The target is the head-tail adaptor, with this sequence: MREYTFSEIVELIRVDEATGEETQRRSYAEIASVRGSETYQAMTVGLKPELMIVLPDWYDDYHGEKRLIYSGNEYRVLRAYKTEDLRAELTVYRLRPGVSDSDTFL

The starting nanobody, numbered sequentially along its chain, is: QVQLVESGGGLVQVGGSLRLSCVVSGSTFDGAAIGWYRQAPGKRREMVADILDPDNTIYAGSVKGRFTISRDNAKKTSYLQMNNVKPEDTGVYYCRLLRSIVYWGQGTQVTVSS

This is the structural model for those sequences.
């Protein structure tokens, strides 16, 4: 059984689909290595997964947020996986310099 | 065996105060986050407050400034001081110990009446 300490804090960002309002909530977390298969998939769209962020409980600690802040950097959630132990494993990436989601909307 | 026992719940008037306690036995307490979560009827359980140490304490936005979480490591106890309570604070309050896995208490009822 993998032992986590969950001593890091992340700020999870939710955007209300109806209003566009952003809300933030904090959770304890553990930082782990990115799974290799996820690296290959993300690179096809110019993204490099950087971290795996583990939250203690899928149901209580993860509400489907697509963005988070860790150590002063903003990340996007590429994949969220519910483990057998009911943890939330979030594979996250940072936008590469000069690339923005808004660049695709004119 | 790990046990978490909540106490201090009950009936409280709007604007009043209540103090909850959670005593942990059968586990290392130091270095593990201890928190308070609540569930109202028909709603998802939500985090209220969670503390690892004084510099790493988290509150839900809805309770910040009104509730204070603390811990006494010598007594393996966490406290939730609830001030200026509102009707929406009504629910079952659970304490949670975060080690390599999550441990829960059985809960204590808090009812806010007008």
């Amino acid at each position: 059984m993998r032992e986590y300490t969950f001593s890091e804090i992340v700020e999870l960002i939710r955007v209300d689909e109806a209003t566009g309002e952003e809300t933030q909530r904090r959770s304890y977390a553990e930082i782990a290595s990115v799974r290799g298969s996820e690296t290959y998939q993300a690179m096809t769209v110019g993204l490099k997964p950087e971290l795996m962020i583990v939250l203690p409980d899928w149901y209580d600690d993860y509400h489907g947020e697509k963005r988070l802040i860790y150590s002063g950097n903003e990340y996007r959630v590429l994949r969220a996986y519910k483990t057998e132990d009911l943890r939330a494993e979030l594979t996250v990436y940072r936008l590469r310099p000069g690339v923005s989601d808004s660049d695709t909307f004119l | 065996q790990v046990q978490l026992v909540e106490s201090g719940g009950g009936l409280v008037q709007v604007g009043g105060s209540l103090r909850l306690s959670c005593v942990v036995s059968g586990s290392t307490f130091d270095g593990a986050a201890i928190g308070w979560y609540r569930q109202a009827p028909g709603k998802r359980r939500e985090m209220v407050a969670d503390i690892l140490d004084p510099d790493n304490t988290i509150y839900a936005g809805s309770v910040k400034g009104r509730f204070t979480i603390s811990r006494d490591n010598a007594k393996k106890t966490s406290y939730l001081q609830m001030n200026n309570v509102k009707p929406e604070d009504t629910g079952v309050y659970y304490c949670r110990l975060l080690r390599s896995i999550v441990y829960w208490g059985q809960g204590t009822q808090v009812t806010v009446s007008s």

All structures here, and every gain, loss or neutral effect, are computational estimates rather than measurements.

## Round 1

In the binder's CDR2, Asp55 has no steady contact, while Ile58 packs against target Ile9, Arg26, Ser27 and Tyr28. What do Asp55→Ser and Ile58→Phe do?

Result: The pair is disfavored by the calculation. Ser55 stays uninvolved, Phe58 misses target Ser27, and binder Asp50 and Asn56 lose backbone hydrogen bonds to target Tyr28, though Asp50 forms a different bond to it. The bulkier ring may displace the loop.

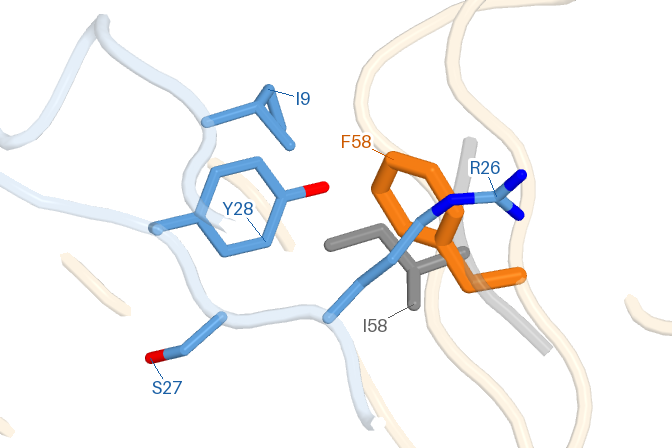
Ile58→Phe beside target Ile9, Arg26, Ser27 and Tyr28, with the old side chain gray, the new one orange and target residues blue. Each close-up shows one of several predicted models, with close polar atoms joined by dashes; the description keeps to bonds found in a majority of the models.

## Round 2

In CDR3, Leu98 rests on target Phe6, Tyr28 and Pro56, and Ile101 grazes target Arg87. How do Leu98→Ile and Ile101→Met fare?

Result: The modelled interface deteriorates sharply, leaving no reliable pose. Isoleucine branches closer to the backbone than leucine and may fit poorly, but methionine could also contribute.

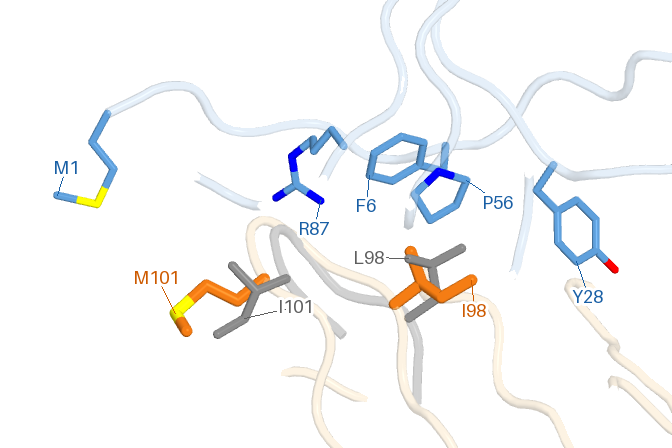
Leu98→Ile and Ile101→Met near target Phe6, Tyr28, Pro56 and Arg87.

## Round 3

What if Ile58→Ala shortens the side chain lying across target Ile9 and Arg26 to Tyr28, while Ile101→Thr adds polarity near target Arg87?

Result: Predicted binding diminishes greatly, and the binder cannot be placed with confidence. Alanine probably covers too little of these target strands, though its effect is not isolated.

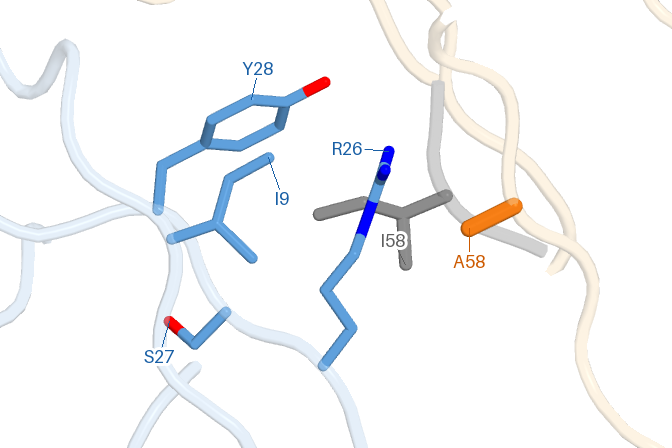
Ile58→Ala with target Ile9, Arg26, Ser27 and Tyr28.

## Round 4

Asp50 and Asn56 of CDR2 both make backbone hydrogen bonds to target Tyr28, and Asp50 also packs against it. What follows from Asp50→Trp and Asn56→Ser?

Result: The calculation strongly disfavors them and finds no dependable arrangement. Tryptophan may be too large to sit beside that tyrosine.

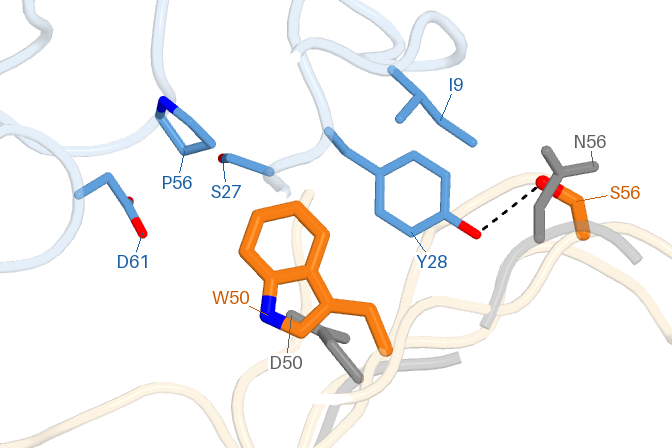
Asp50→Trp and Asn56→Ser near target Ile9, Ser27 and Tyr28.

## Round 5

Arg99 of CDR3 only brushes target Tyr4 and Phe6. What happens when Arg99→Tyr accompanies Asp50→Trp, next to target Tyr28?

Result: Binding is predicted to diminish steeply, with the pose unresolved. Trp50 is shared with round 4, making it the likelier cause.

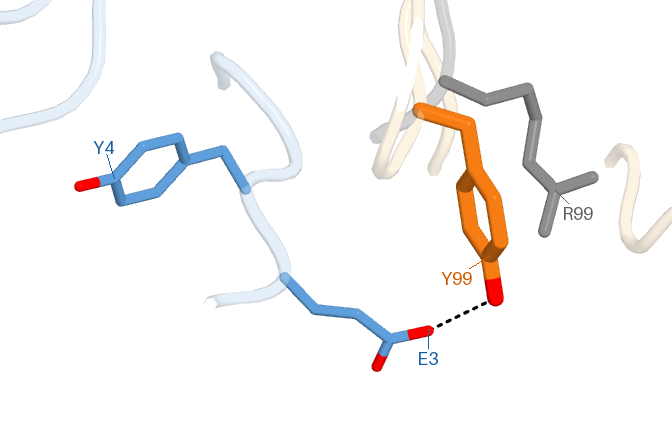
Arg99→Tyr beside target Glu3 and Tyr4.

## Round 6

Both Asp50 and Leu98 lean on target Tyr28. What is the effect of Asp50→Asn, which removes a charge, with Leu98→Trp, which adds bulk?

Result: The modelled interface deteriorates badly, and no trustworthy pose emerges. Asparagine nearly preserves the shape of aspartate, so crowding by tryptophan seems plausible, but the lost charge may matter too.

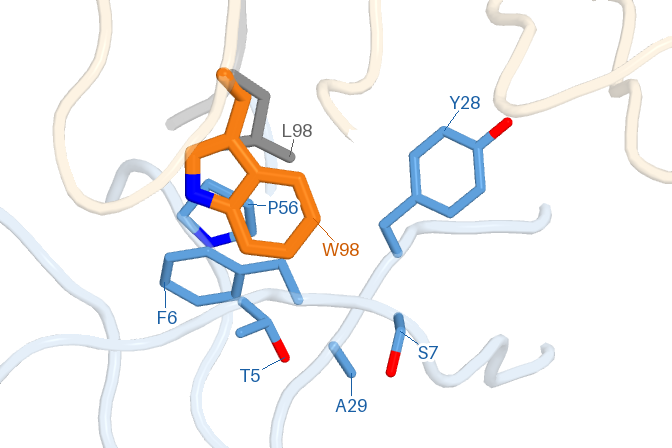
Leu98→Trp, overlaid on the baseline pose, among target Phe6, Tyr28 and Pro56.

## Round 7

Ala33 of CDR1 also touches target Tyr28, as Asp50 does. How does the design respond to Ala33→Leu and Asp50→Phe?

Result: This combination is heavily disfavored by the calculation, and its placement is uncertain. Enlarging both side chains probably overfills the space around the tyrosine.

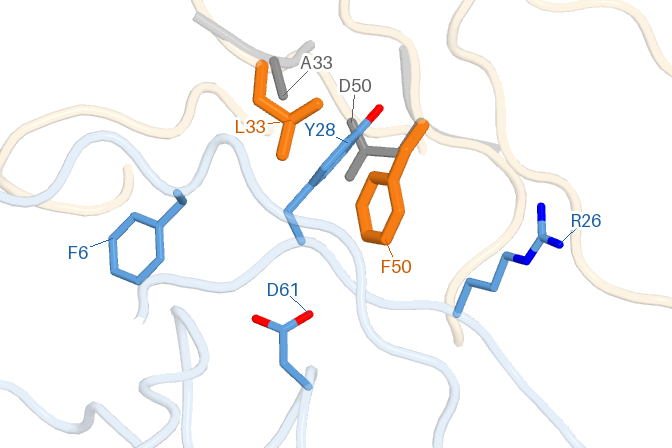
Ala33→Leu and Asp50→Phe, overlaid on the baseline pose, near target Phe6, Arg26 and Tyr28.

## Round 8

Ile58 spans target Ile9 and Arg26 to Tyr28, whereas Arg99 skims target Tyr4 and Phe6. What do Ile58→Phe and Arg99→Pro do together?

Result: They are predicted to diminish binding greatly. Phe58 retains only target Ile9 and Arg26, Pro99 grazes target Tyr4 and Thr5, and binder Asp50 and Leu52 lose backbone hydrogen bonds to target Tyr28. The drop exceeds that of round 1, so proline's rigidity may add to the ring's apparent misfit.

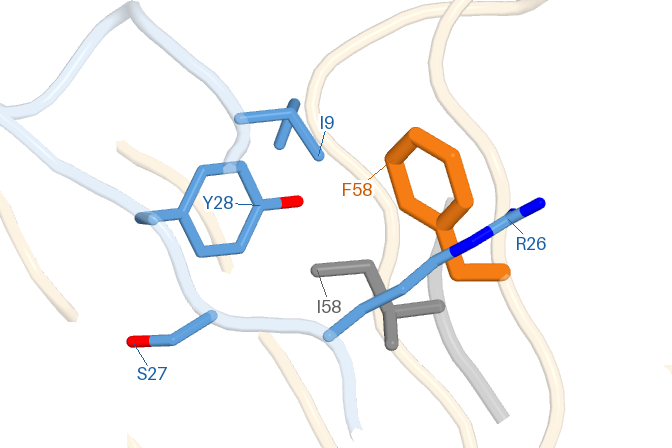
Ile58→Phe against target Ile9, Arg26, Ser27 and Tyr28.

## Round 9

Leu52 of CDR2 packs against target Ser7 and Tyr28, with a backbone hydrogen bond to the latter. Ser100 of CDR3 has one to target Arg87. What comes of Leu52→Tyr and Ser100→Leu?

Result: Predicted binding is essentially unchanged, and the baseline stays. Tyr52 adds packing on target Phe6 and hydrogen bonds to the backbone of target Thr5 and Phe6, while Leu100 reaches target Glu3. Binder Leu98 slips off target Tyr28, which may offset these gains.

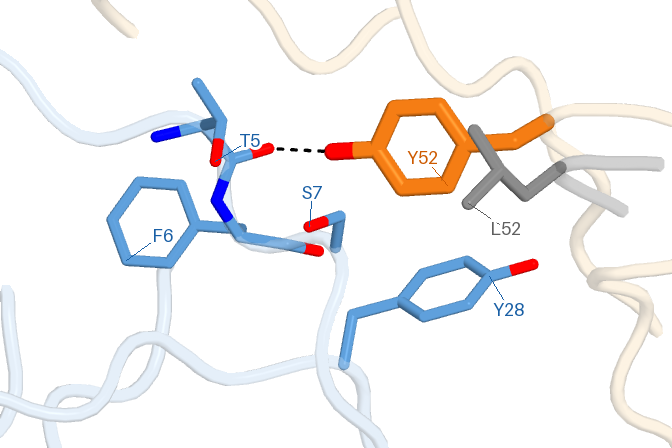
Leu52→Tyr with target Thr5, Phe6, Ser7 and Tyr28.

## Round 10

Leu98 meets target Phe6, Tyr28 and Pro56, and Ile101 lies just within reach of target Arg87. What if Leu98→Ala and Ile101→Val shorten both?

Result: The calculation disfavors this by a wide margin and settles on no pose. Alanine would probably leave a gap against the target's hydrophobic rings.

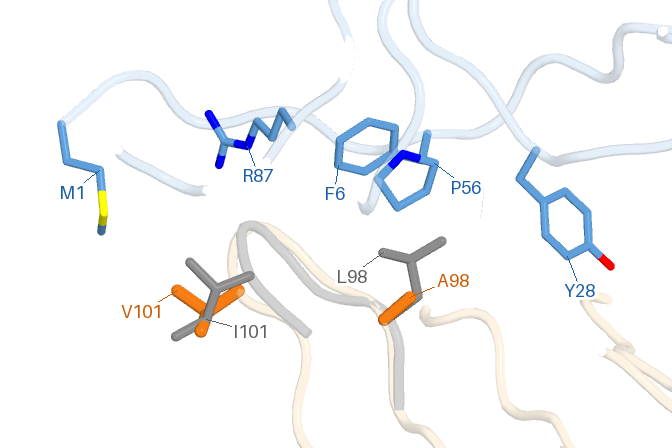
Leu98→Ala and Ile101→Val, overlaid on the baseline pose, near target Met1, Phe6, Tyr28 and Pro56.

## Round 11

Ile51 of CDR2 makes only glancing contact with target Tyr28, as Ile101 does with target Arg87. How do Ile51→Val and Ile101→Val fare?

Result: The modelled interface improves, and both changes enter the baseline. Val51 remains marginal, but Val101 packs against target Met1, and binder Ser100 gains hydrogen bonds to target Arg87 and the Tyr4 backbone. CDR3 may settle closer, although neither valine is tested alone. This also points to Ala98 as the problem in round 10.

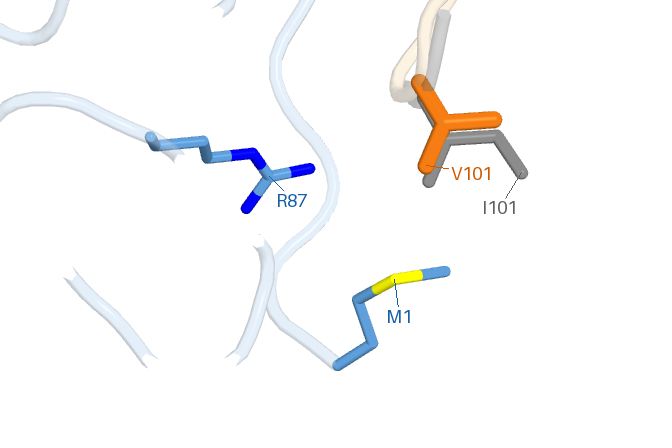
Ile101→Val near target Met1 and Arg87.

## Round 12

Ser100 now hydrogen-bonds to target Glu3, Arg87 and the backbone of Arg2 and Tyr4. Leu52 still lies against target Ser7 and Tyr28. What do Leu52→Phe and Ser100→Gly do?

Result: The pair is predicted to boost binding and is carried into the baseline. Phe52 keeps leucine's contacts and adds target Phe6, while binder Asn56 bonds to the backbone of target Ser7. Gly100 retains only the backbone hydrogen bond to target Arg87. Aromatic packing or glycine's flexibility may outweigh serine's lost bonds.

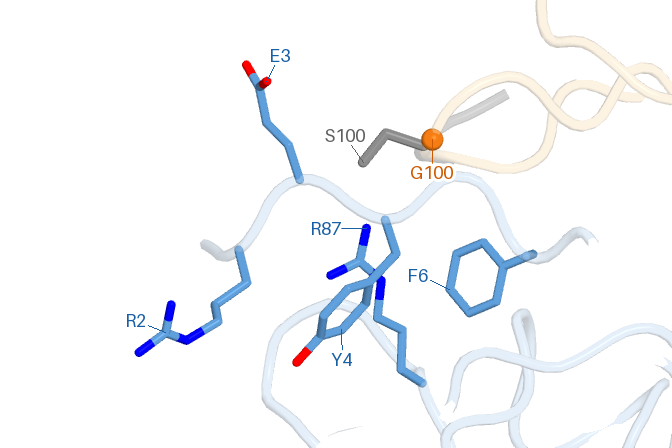
Ser100→Gly beside target Arg2, Glu3, Tyr4 and Arg87.

## Round 13

Phe52 covers target Phe6, Ser7 and Tyr28, and Ile58 covers target Ile9 and Arg26 to Tyr28. What follows from Phe52→Arg and Ile58→Val?

Result: The modelled interface deteriorates severely. Arg52 bonds to the backbone of target Thr5 and Phe6 but loses the packing, Val58 reaches only target Arg26, and the CDR2 backbone hydrogen bonds to target Tyr28 disappear. The new polar contacts apparently cannot replace a close hydrophobic fit.

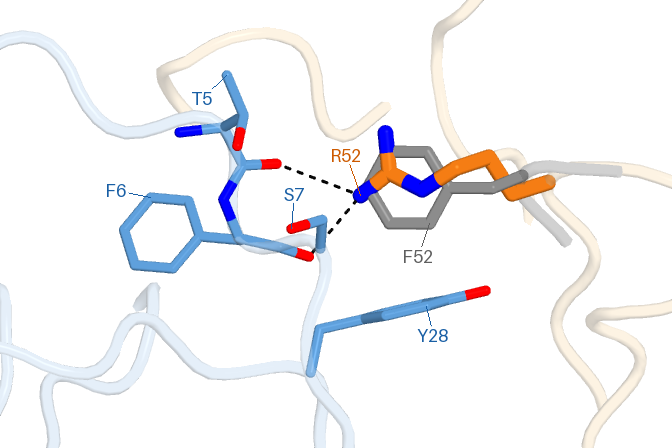
Phe52→Arg with target Thr5, Phe6, Ser7 and Tyr28.

## Round 14

Asp50 and Ile58 both touch target Tyr28, and Ile58 also contacts target Arg26. What happens with Asp50→Glu and Ile58→Lys?

Result: Predicted binding diminishes sharply, with no credible pose. Glutamate may be too long for its site, and lysine would bring a positive charge near the target's arginine.

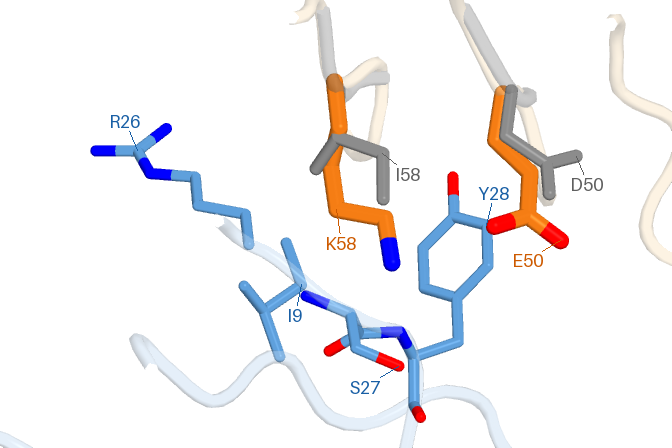
Asp50→Glu and Ile58→Lys, overlaid on the baseline pose, near target Ile9, Arg26 and Tyr28.

## Round 15

Leu98 contacts target Phe6, Tyr28 and Pro56, while Gly100 bonds to target Arg87. What is the effect of Leu98→Lys and Gly100→Asn?

Result: The calculation strongly disfavors the pair and cannot position the binder reliably. Burying lysine's charge among nonpolar rings is the likelier cost, since position 100 has tolerated serine and leucine.

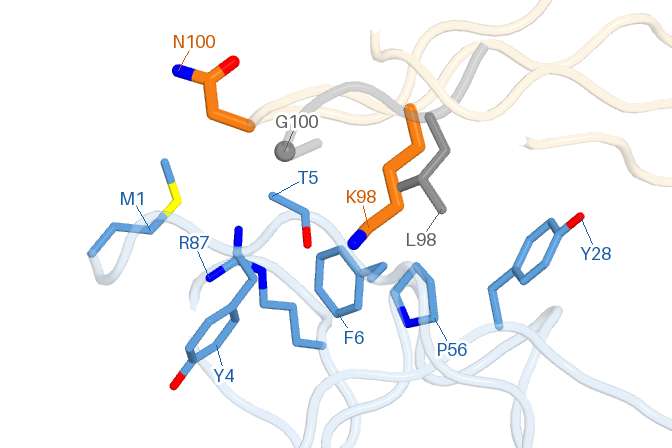
Leu98→Lys and Gly100→Asn, overlaid on the baseline pose, near target Phe6, Tyr28, Pro56 and Arg87.

## Round 16

Phe52 and Leu98 both pack against target Phe6 and Tyr28. How does the design take Phe52→Tyr and Leu98→Thr?

Result: A large loss of binding is predicted. Tyr52 no longer touches target Phe6, and Thr98 falls short of target Tyr28, although binder Gly100 gains a backbone bond to target Tyr4. Because Tyr52 was tolerated in round 9, the small, polar threonine is the main suspect.

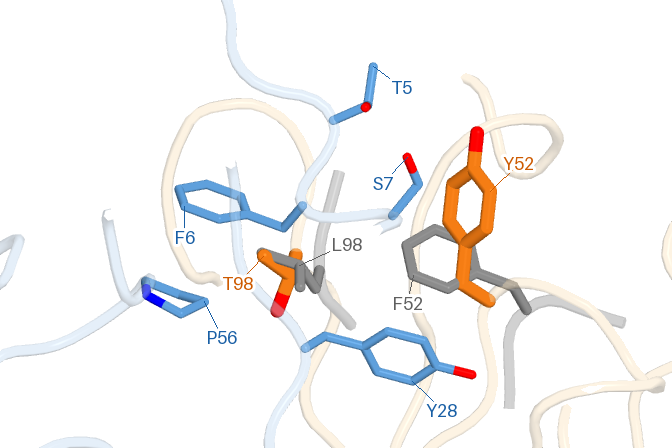
Phe52→Tyr and Leu98→Thr among target Phe6, Ser7, Tyr28 and Pro56.

## Round 17

Gly31 of CDR1 has no lasting target contact, whereas Leu98 nestles against target Phe6, Tyr28 and Pro56. What comes of Gly31→Val and Leu98→Tyr?

Result: The modelled interface deteriorates greatly, and the pose is uncertain. Tyrosine may crowd a site sized for leucine, though valine could also strain CDR1.

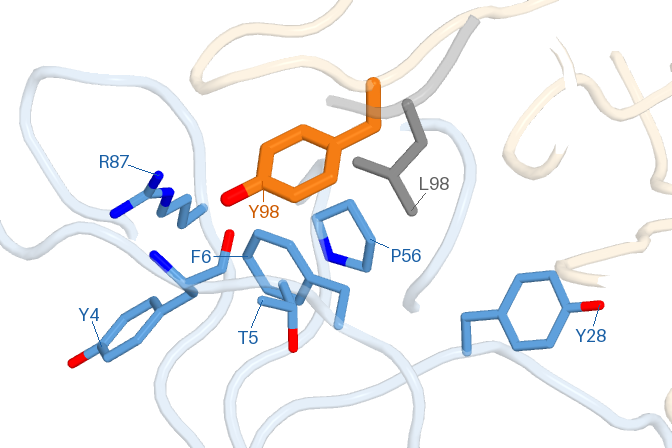
Leu98→Tyr, overlaid on the baseline pose, near target Phe6, Tyr28 and Pro56.

## Round 18

Arg96 of CDR3 forms a salt bridge with target Asp61, and Val51 grazes target Tyr28. What do Val51→Ile and Arg96→Phe do?

Result: They are heavily disfavored by the calculation, which yields no dependable pose. Earlier designs docked with Ile51, so the loss of the salt bridge is the more probable cause.

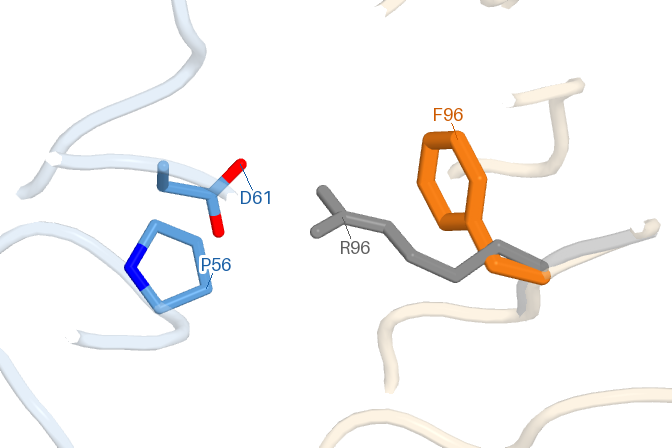
Arg96→Phe, overlaid on the baseline pose, near target Pro56 and Asp61.

## Round 19

Phe52 lies on target Phe6, Ser7 and Tyr28, and Gly100 bonds to target Arg87. How do Phe52→Tyr and Gly100→Arg fare?

Result: They are predicted to diminish binding, so the baseline stands. Tyr52 keeps the packing and bonds to the backbone of target Thr5 and Phe6, and Arg100 forms a salt bridge with target Glu3. These added contacts do not explain the decline.

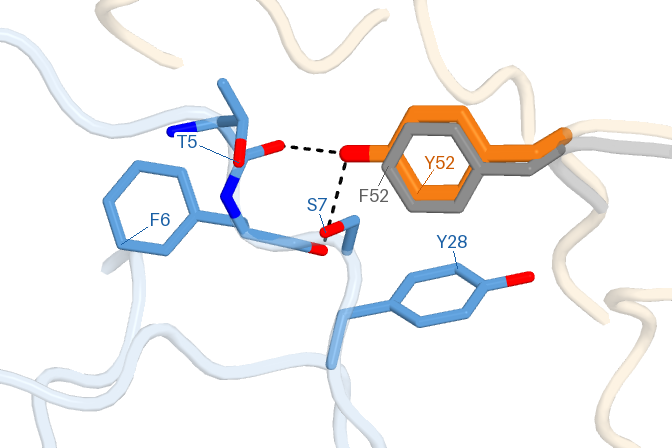
Phe52→Tyr beside target Thr5, Phe6, Ser7 and Tyr28.

## The final design

The best design comes from round 12 and carries Ile51→Val, Leu52→Phe, Ser100→Gly and Ile101→Val. Its interface is confidently modelled, and the calculation favors it far above the start.

Its sequence is: QVQLVESGGGLVQVGGSLRLSCVVSGSTFDGAAIGWYRQAPGKRREMVADVFDPDNTIYAGSVKGRFTISRDNAKKTSYLQMNNVKPEDTGVYYCRLLRGVVYWGQGTQVTVSS

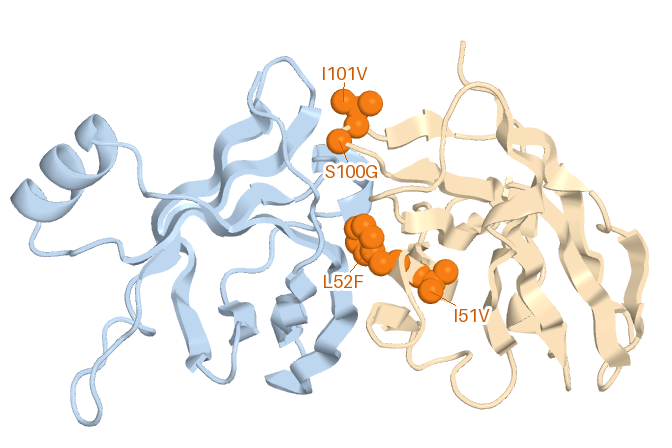
The whole final complex, with the target pale blue, the binder pale orange and side chains that differ from the start as orange spheres.

## What the target wants

The predictions favor a close fit around target Tyr28 and Phe6. On the binder, that means Leu98 and Ile58 for hydrophobic packing, compact Ala33 and Asp50, and a phenylalanine ring at 52. Positions 50, 52 and 56 supply backbone hydrogen bonds to target Tyr28. Arg96 and framework Arg45 provide positive partners for target Asp61 and Asp60, with framework Trp104 resting on the latter. Near the target's N-terminus, the favored design has Gly100 bonded to target Arg87 and Val101 against target Met1.

Every variant that replaces Asp50, Ile58 or Leu98 is disfavored, though always with a second change present. The calculations argue against bulk, charge or shortening at 58 and 98, larger side chains at 50, arginine at 52 and loss of the charge at 96. Extra polar contacts at 52 and 100 do not reliably improve predicted binding.